# Substitutions in a minibinder against bacterial MsrB

The starting design is a 68-residue helical minibinder modelled against bacterial peptide methionine sulfoxide reductase MsrB, an enzyme that repairs oxidized methionine.

Target sequence: MDEVRRDPLDTRARPERAEADDRAAAELPRDEAGWRERLNPEQYRVLREEGTERAFTGAYWNEKRPGLYRCAGCGTPVFRAEAKYDSGTGWPSFYAPAAGDVVESRQDRRFFMRRTEVHCARCGGHLGHVFPDGPEPTGLRYCINSVALVFEPETE

Starting binder: QKIEIPEDGLFDKEELALLARLIRSKKGRKQFMALAKKKGYPEFKSDQELIDEVEEVAQHQGIDPRKQ

The two are predicted to dock like this:
């Protein structure tokens, strides 16, 4: 059955992920105890328990330097600074992921409000949410927790 | 001011602002939770759980929930 492409929030598109997948899966923690050893408590709360950092308190909401934003859980590049913009929300915001297959999404409806959750495709770590109110070229706004990211500034 | 829950669960900014204003009071929270229950949504464990959920979603969309 052909799935109708009516969801503008589906970001899976390309196989560039293959080079990111060269990292051995055995290097990821195998259970939540291992994740608690790797991650500090706030990273764990966000990446593993789907928490949200408070607006304007994270490290990167106003970060403007060029570079890469890697998943704090597994190191996969998930966003690039060239896609980052100031959304005014107090969270780092991007109009696109770093590649078509590094960020996956699912519908999240706990009560009566639906959001589209986004997570790292490699380790499953919760990153944040994506909204269809973003700027060109995608119209998307990936609203991401700074705590889920490690920024690697471009050298030179 | 008339609060409705969209069938698809997707609230626009105007709807979120109205909801954020409604839930600032105990009367408004009671009114909204009655509506949600009638429509078959899961019950909140507390007023605070409702407040937390609405405020997070509103803040994600650039709305200060306390200024509504």
């Amino acid at each position: 059955m052909d799935e109708v492409r009516r969801d503008p929030l589906d970001t899976r598109a390309r196989p560039e992920r293959a080079e990111a997948d060269d990292r051995a899966a055995a290097e990821l923690p195998r259970d939540e105890a291992g994740w608690r050893e790797r991650l500090n408590p706030e990273q764990y709360r966000v990446l593993r328990e789907e928490g949200t950092e408070r607006a304007f308190t994270g490290a990167y909401w106003n970060e403007k330097r060029p570079g890469l934003y890697r998943c704090a859980g597994c190191g996969t590049p998930v966003f690039r600074a060239e896609a980052k913009y100031d959304s005014g929300t107090g969270w780092p915001s991007f109009y696109a992921p770093a590649a078509g297959d590094v960020v996956e999404s699912r519908q999240d409806r706990r009560f009566f409000m639906r959001r589209t959750e986004v997570h790292c495709a490699r380790c499953g770590g919760h990153l944040g949410h994506v909204f269809p109110d973003g700027p060109e070229p995608t119209g998307l706004r990936y609203c991401i927790n700074s705590v889920a990211l490690v920024f690697e500034p471009e050298t030179e | 001011q008339k609060i409705e829950i969209p069938e698809d669960g997707l609230f626009d900014k105007e709807e979120l602002a109205l909801l954020a204003r409604l839930i600032r009071s105990k009367k408004g929270r009671k009114q909204f939770m009655a509506l949600a229950k009638k429509k078959g949504y899961p019950e909140f464990k507390s007023d605070q759980e409702l407040i937390d959920e609405v405020e997070e979603v509103a803040q994600h969309q650039g709305i200060d929930p306390r200024k509504q």

The binder surrounds a target loop running from R109 to R114. Its I5, F11, L19, F32, Y41, F44 and L50 gather around the target's F112, while the backbone of binder residues 7 to 9 hydrogen-bonds to target R109 and R114. Helix 3 runs past the target's F111, M113 and R115 toward a patch formed by W91, H129, F131 and C143.

All structures and binding changes here come from computer prediction, and none is measured. Each variant makes one substitution in the best design so far and is compared with it.

## 1. H60Q

The binder's H60, in helix 3, lies against target W91, H129, F131 and C143, and hydrogen-bonds to R115 and, through a backbone contact, R141. With glutamine here, the design is more likely to bind, by the model, and H60Q is carried forward.

Q60 gives up C143, keeps W91, F131, R115 and R141, and now hydrogen-bonds to H129. The binder's Q59 also picks up target A55 and the T89 backbone. A flexible amide that both donates and accepts hydrogen bonds probably fits this partly polar site better than a rigid ring.

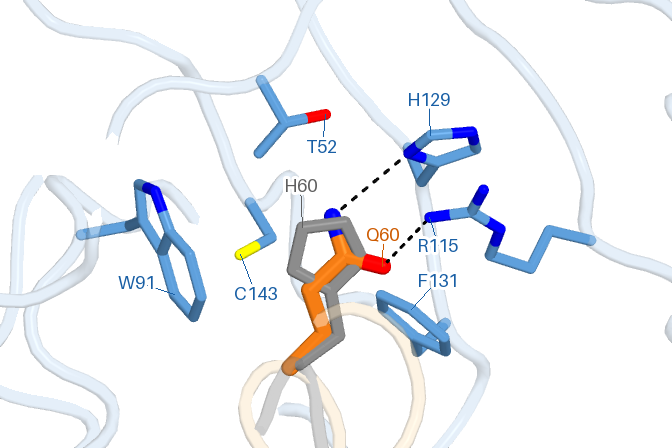
H60Q, with the old side chain in gray, the new one in orange, and target residues including W91, R115, H129 and F131 in blue. Throughout, dashed lines are the polar contacts of just the one model drawn; the text goes by what most predictions agree on, which may be fewer bonds.

## 2. F32Y

F32, in the binder's helix 2, touches target F112, and tyrosine adds a hydroxyl to its ring. The change is computed to be strongly unfavorable and is dropped.

Y32 still meets F112, but the binder's N-terminal loop rearranges, gaining some contacts while I5 leaves F112 and E7 and D8 lose their backbone bonds to the target. The hydroxyl may be hard to accommodate in this nonpolar cluster.

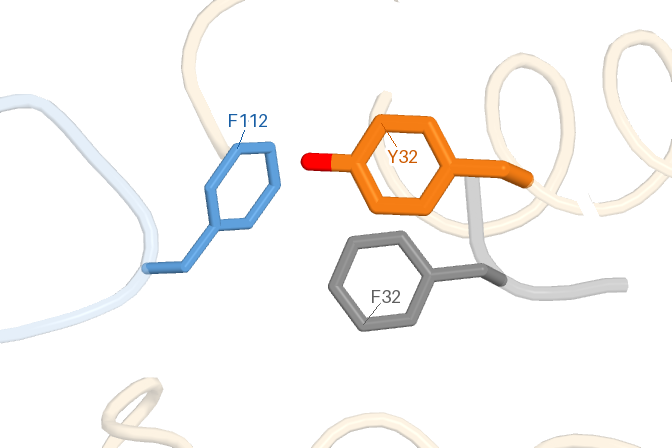
F32Y beside the target's F112.

## 3. E53V

The binder's E53, in helix 3, forms salt bridges with target R110 and R115 and touches F111 and M113. Valine leaves predicted binding about the same, so E53 stays.

V53 retains only the F111 contact. The salt bridges therefore look dispensable in this design, perhaps because a small hydrophobic side chain beside F111 makes up for them.

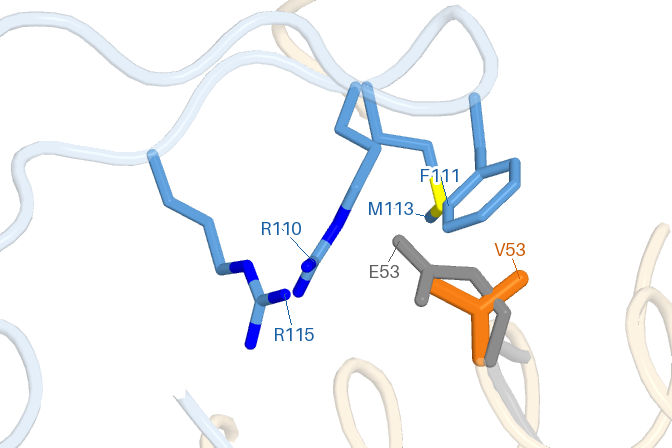
E53V with target R110, F111, M113 and R115.

## 4. A36I

A36, in the binder's helix 2, has no consistent contact with the target. Isoleucine is expected to help binding, and it joins H60Q in the best design so far.

I36 reaches target F112, plausibly filling space beside the ring that alanine leaves empty. The gain comes even though binder L50 loses F112, E53 loses M113, and Q59 loses its bond to T89.

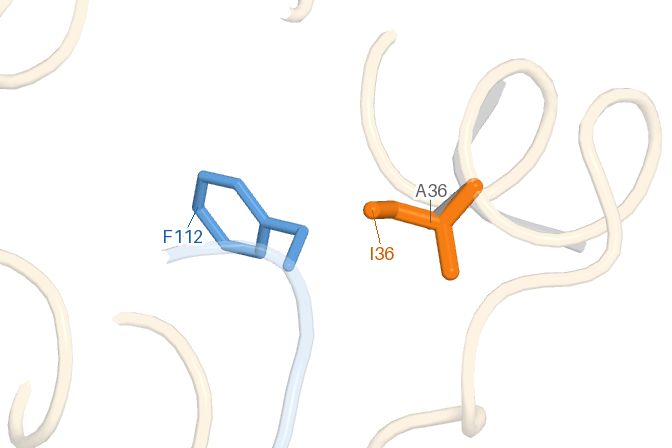
A36I next to the target's F112.

## 5. Q60S

The binder's Q60 rests against target W91 and F131 and hydrogen-bonds to R115, H129 and R141. Shortening it to serine makes the design much less likely to bind, by the model, so glutamine stays.

S60 keeps only W91 and the backbone bond with R141, and appears too short to reach the other partners. Farther away, the hydrogen bonds that binder P6, E7 and Y41 make to target R109 in the best design so far also disappear.

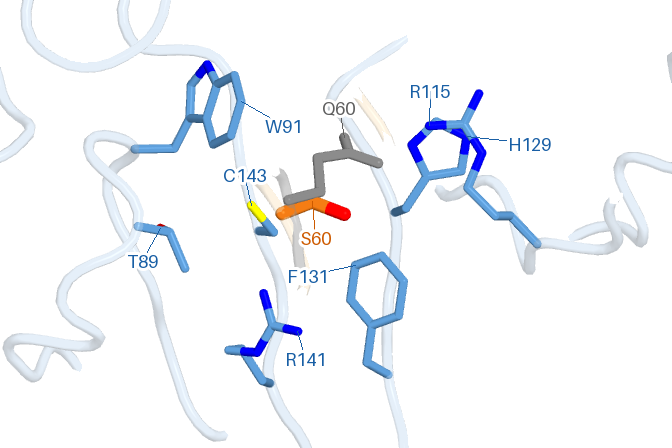
Q60S among target residues including W91, R115, H129, F131 and R141.

## 6. E56W

E56, in the binder's helix 3, touches and hydrogen-bonds to target T52 and forms a salt bridge with R115. Tryptophan is expected to hurt binding badly and is not kept.

W56 touches more of the target, spreading over T52, W91, R115, H129 and F131, but it loses both polar interactions. Some bonds to target R109 and R114 go too. The added surface seems a poor trade for a carboxylate matched to its partners.

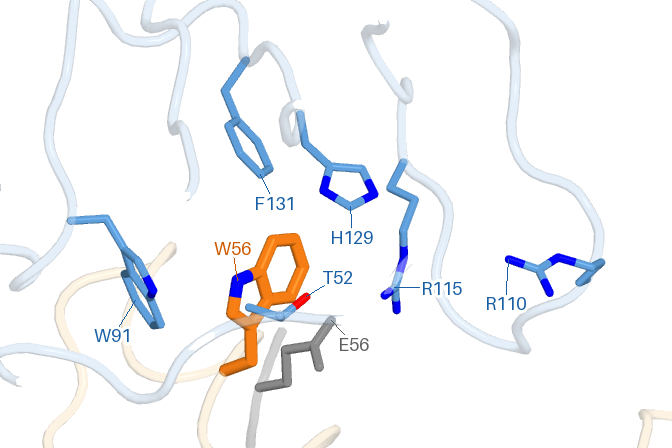
E56W with target T52, W91, R115, H129 and F131.

## 7. Q60D

Aspartate replaces the binder's Q60, the amide that links target R115 and H129 beside W91 and F131. This is computed to be highly unfavorable, and Q60 remains.

The variant has no reliable predicted placement, so its contacts cannot be interpreted. Aspartate is shorter and its charged side chain cannot donate a hydrogen bond, which may outweigh any attraction to R115.

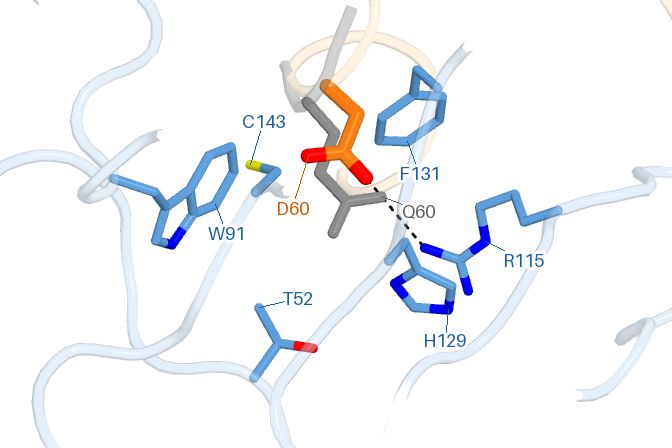
Q60D with target residues including W91, R115, H129 and F131.

## 8. L10M

L10, in the binder's N-terminal loop, leans against target R114. Methionine makes no appreciable difference to predicted binding, and leucine is retained.

M10 makes the same contact. Either side chain can presumably lie along the nonpolar stretch of the arginine.

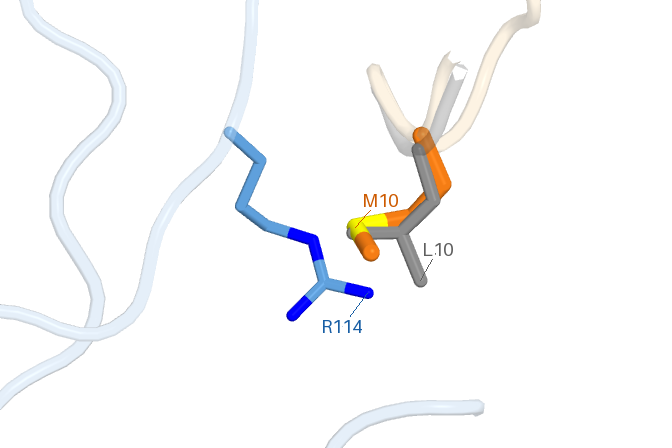
L10M alongside the target's R114.

## 9. Y41F

The binder's Y41, in the loop after helix 2, touches target R109 and F112 and hydrogen-bonds to R109. Removing its hydroxyl leaves the design far less likely to bind, by the model, so tyrosine stays.

F41 holds on to F112 but loses R109 entirely. Binder P6 and E7 also lose their backbone bonds to R109, and I5 leaves F112. The hydroxyl may help position that arginine for the N-terminal loop.

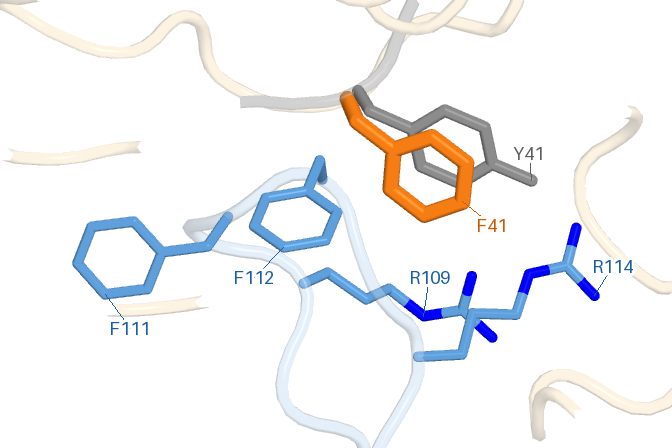
Y41F near target R109 and F112, with the old binder laid onto the new pose.

## 10. L16F

L16, in the binder's helix 1, only grazes target M113. Phenylalanine is computed to be very unfavorable and is discarded.

F16 makes fuller contact with M113, and binder L10 gains target R109, F112 and M113. However, P6, E7 and D8 lose their backbone bonds to R109 and R114. The larger ring may push the binder's N-terminal loop out of position.

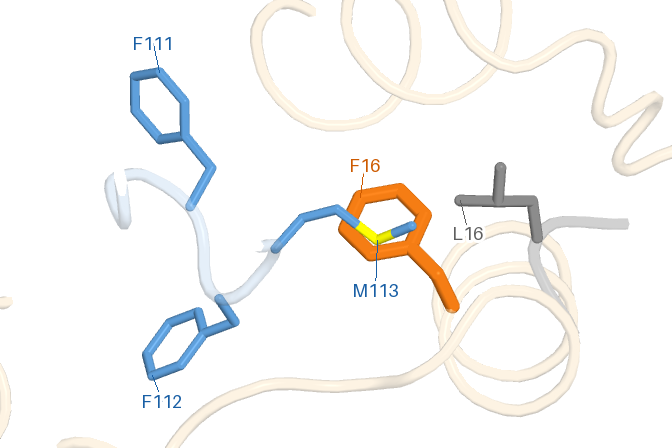
L16F with target F111, F112 and M113.

## 11. E53G

Glycine removes the side chain of binder E53, which pairs with target R110 and R115 and touches F111. This is expected to hurt binding considerably, and E53 stays.

G53 has no salt bridges and hardly reaches F111. Binder F11 and L16 gain contacts, but P6, E7 and D8 lose their backbone bonds. Since valine is tolerated, lost charge alone is an unlikely explanation. Glycine also sacrifices packing and tends to destabilize helices.

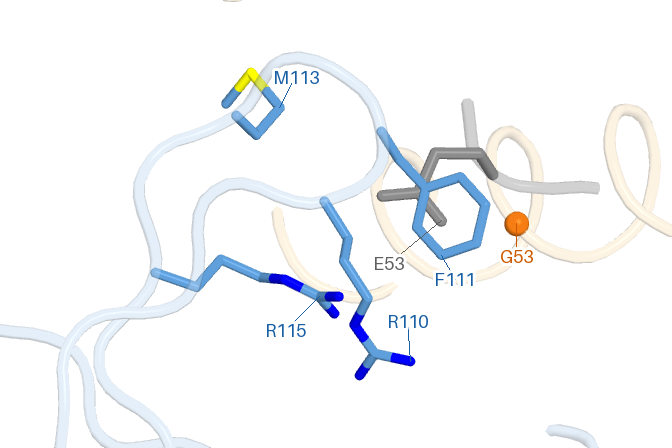
E53G with target R110, F111, M113 and R115.

## 12. Q60W

Tryptophan puts a large ring where the binder's Q60 touches target W91 and F131 and bonds to R115 and H129. By the model, the variant is much less likely to bind, and it is set aside.

W60 contacts all of these residues plus T52 and keeps the backbone bond with R141, but the hydrogen bonds to R115 and H129 are gone. Binder P6 and Y41 also lose target R109. Taken with histidine, serine and aspartate, this suggests the site prefers a neutral, polar side chain of medium length.

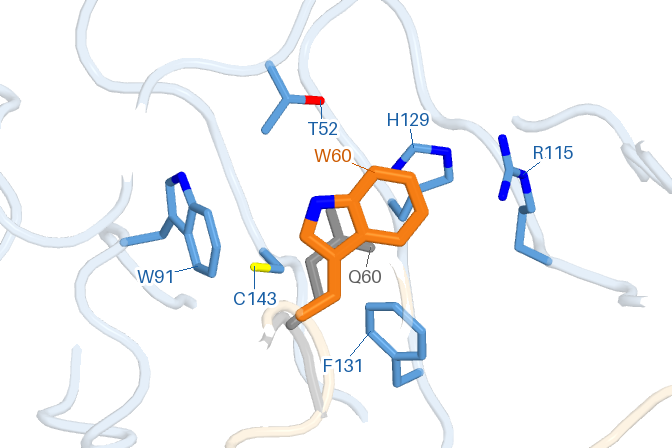
Q60W with target T52, W91, R115, H129 and F131.

## 13. Y41D

Aspartate replaces binder Y41, whose ring touches target R109 and F112 while it hydrogen-bonds to R109. The substitution is computed to be strongly unfavorable, so Y41 remains.

D41 forms a salt bridge with R109 and still touches F112, but it no longer lies along the arginine, and binder P6 loses its bond there. With phenylalanine also faring poorly, the position seems to need ring and hydroxyl together.

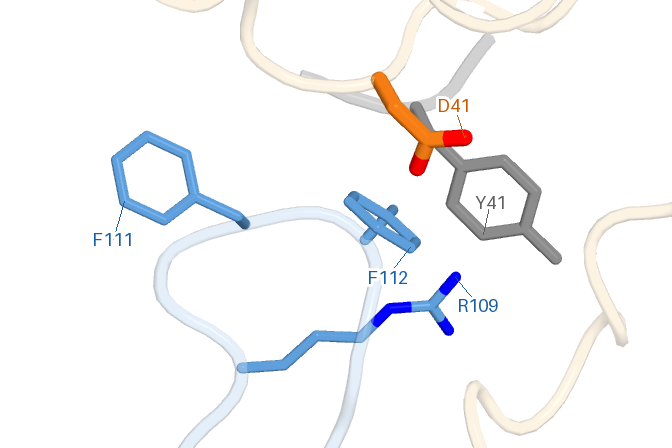
Y41D with target R109, F111 and F112.

## 14. F44V

F44, in the binder loop before helix 3, touches both target F111 and F112. Valine is expected to hurt binding, though less severely than the Y41 substitutions, and is not adopted.

V44 reaches only F111, and binder P6 loses its bond to target R109. Binder L50 regains F112, and E53 and Q59 recover contacts, but these apparently cannot replace a ring that spans both target phenylalanines.

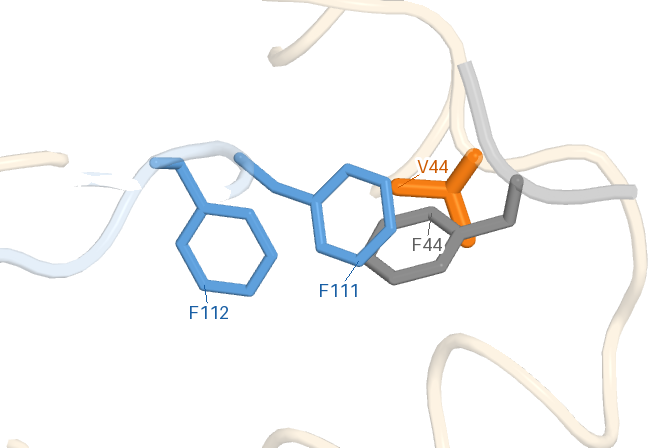
F44V beside target F111 and F112.

## 15. E53Q

Glutamine keeps the shape of binder E53 but removes the charge that pairs with target R110 and R115. The design becomes far less likely to bind, by the model, and glutamate stays.

Q53 keeps F111 and loses the salt bridges. Binder P6, E7 and Y41 lose their bonds to target R109, and binder R66 approaches the like-charged target R54. Valine loses the same bridges without penalty, although before A36I was added, so the local contacts do not fully explain the result.

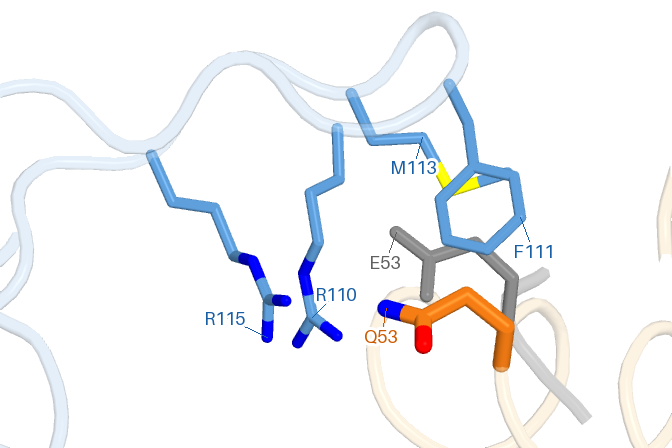
E53Q with target R110, F111, M113 and R115.

## 16. Q61H

The binder's Q61, just after Q60, touches target F131. Histidine is computed to be roughly neutral, and Q61 is retained.

H61 keeps that contact, and binder Q59 regains its bond to the target's T89 backbone. The two polar side chains appear interchangeable here.

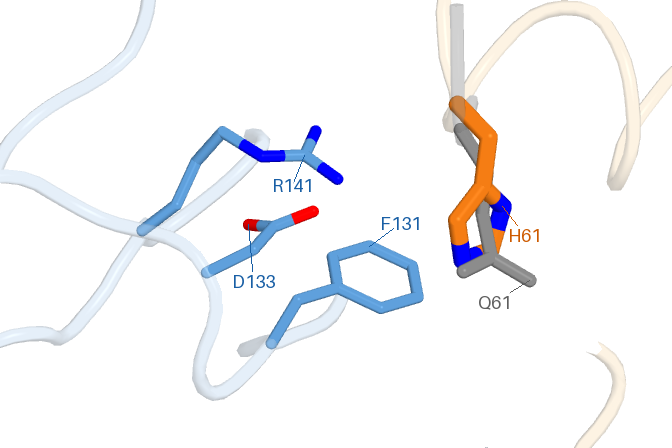
Q61H near target F131, D133 and R141.

## 17. Q61L

Leucine offers a purely nonpolar side chain where binder Q61 meets target F131. It is expected to hurt binding substantially and is left out.

L61 still touches F131, and binder L16 and Q59 gain contacts, but the distant P6, E7 and D8 lose their backbone bonds to target R109 and R114. The nearby target D133 and R141 may favor a polar neighbor, though the contacts do not explain that remote loss.

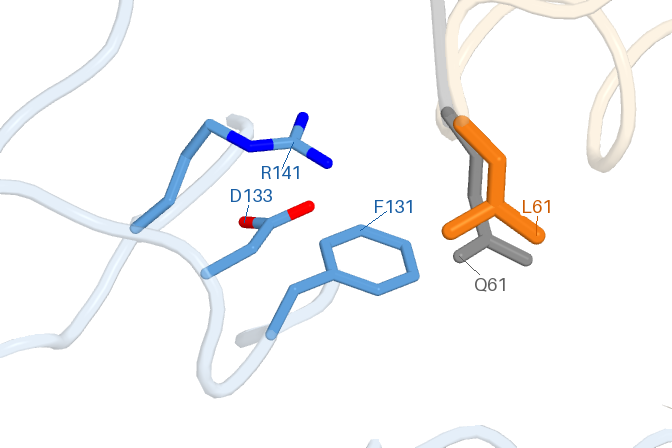
Q61L near target F131, D133 and R141.

## The final design and what MsrB wants

The best design overall carries H60Q and A36I. It is much more likely to bind than the starting design, by the model, and its interface is predicted with confidence.

Final binder: QKIEIPEDGLFDKEELALLARLIRSKKGRKQFMALIKKKGYPEFKSDQELIDEVEEVAQQQGIDPRKQ

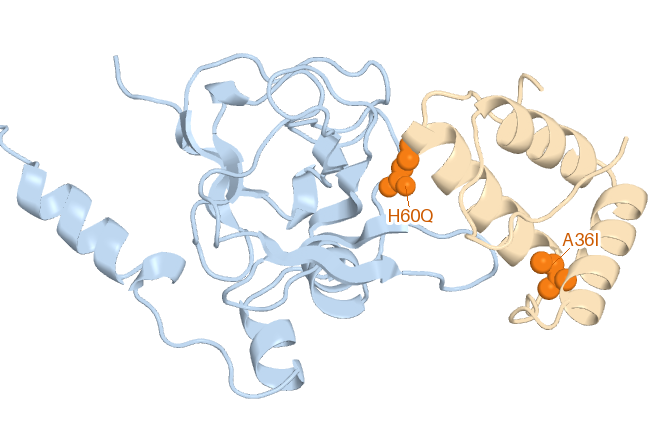
The final complex, with the target in pale blue, the binder in pale orange, and the substituted I36 and Q60 side chains as orange spheres.

The predictions favor a close nonpolar enclosure around target F112, with phenylalanine at binder positions 32 and 44 and isoleucine at 36. They favor tyrosine at 41, which offers target R109 both a ring and a hydroxyl. The backbone bonds from binder residues 6 to 9 to target R109 and R114 also seem worth protecting, since many unfavorable variants lose some of them.

Along the binder's helix 3, the predictions favor matched polar groups: glutamate at 56 for target T52 and R115, and glutamine at 60 for R115 and H129. Position 53 accepts glutamate or, in the earlier design, valine, but not glycine or glutamine. There is some freedom at 10 (leucine or methionine) and at 61 (glutamine or histidine, but not leucine).

The predictions argue against bulky rings at binder positions 16, 56 and 60, even when they touch more of the target. They also disfavor short side chains at 41, 44 and 60, and a hydroxyl at 32 in the cluster around target F112.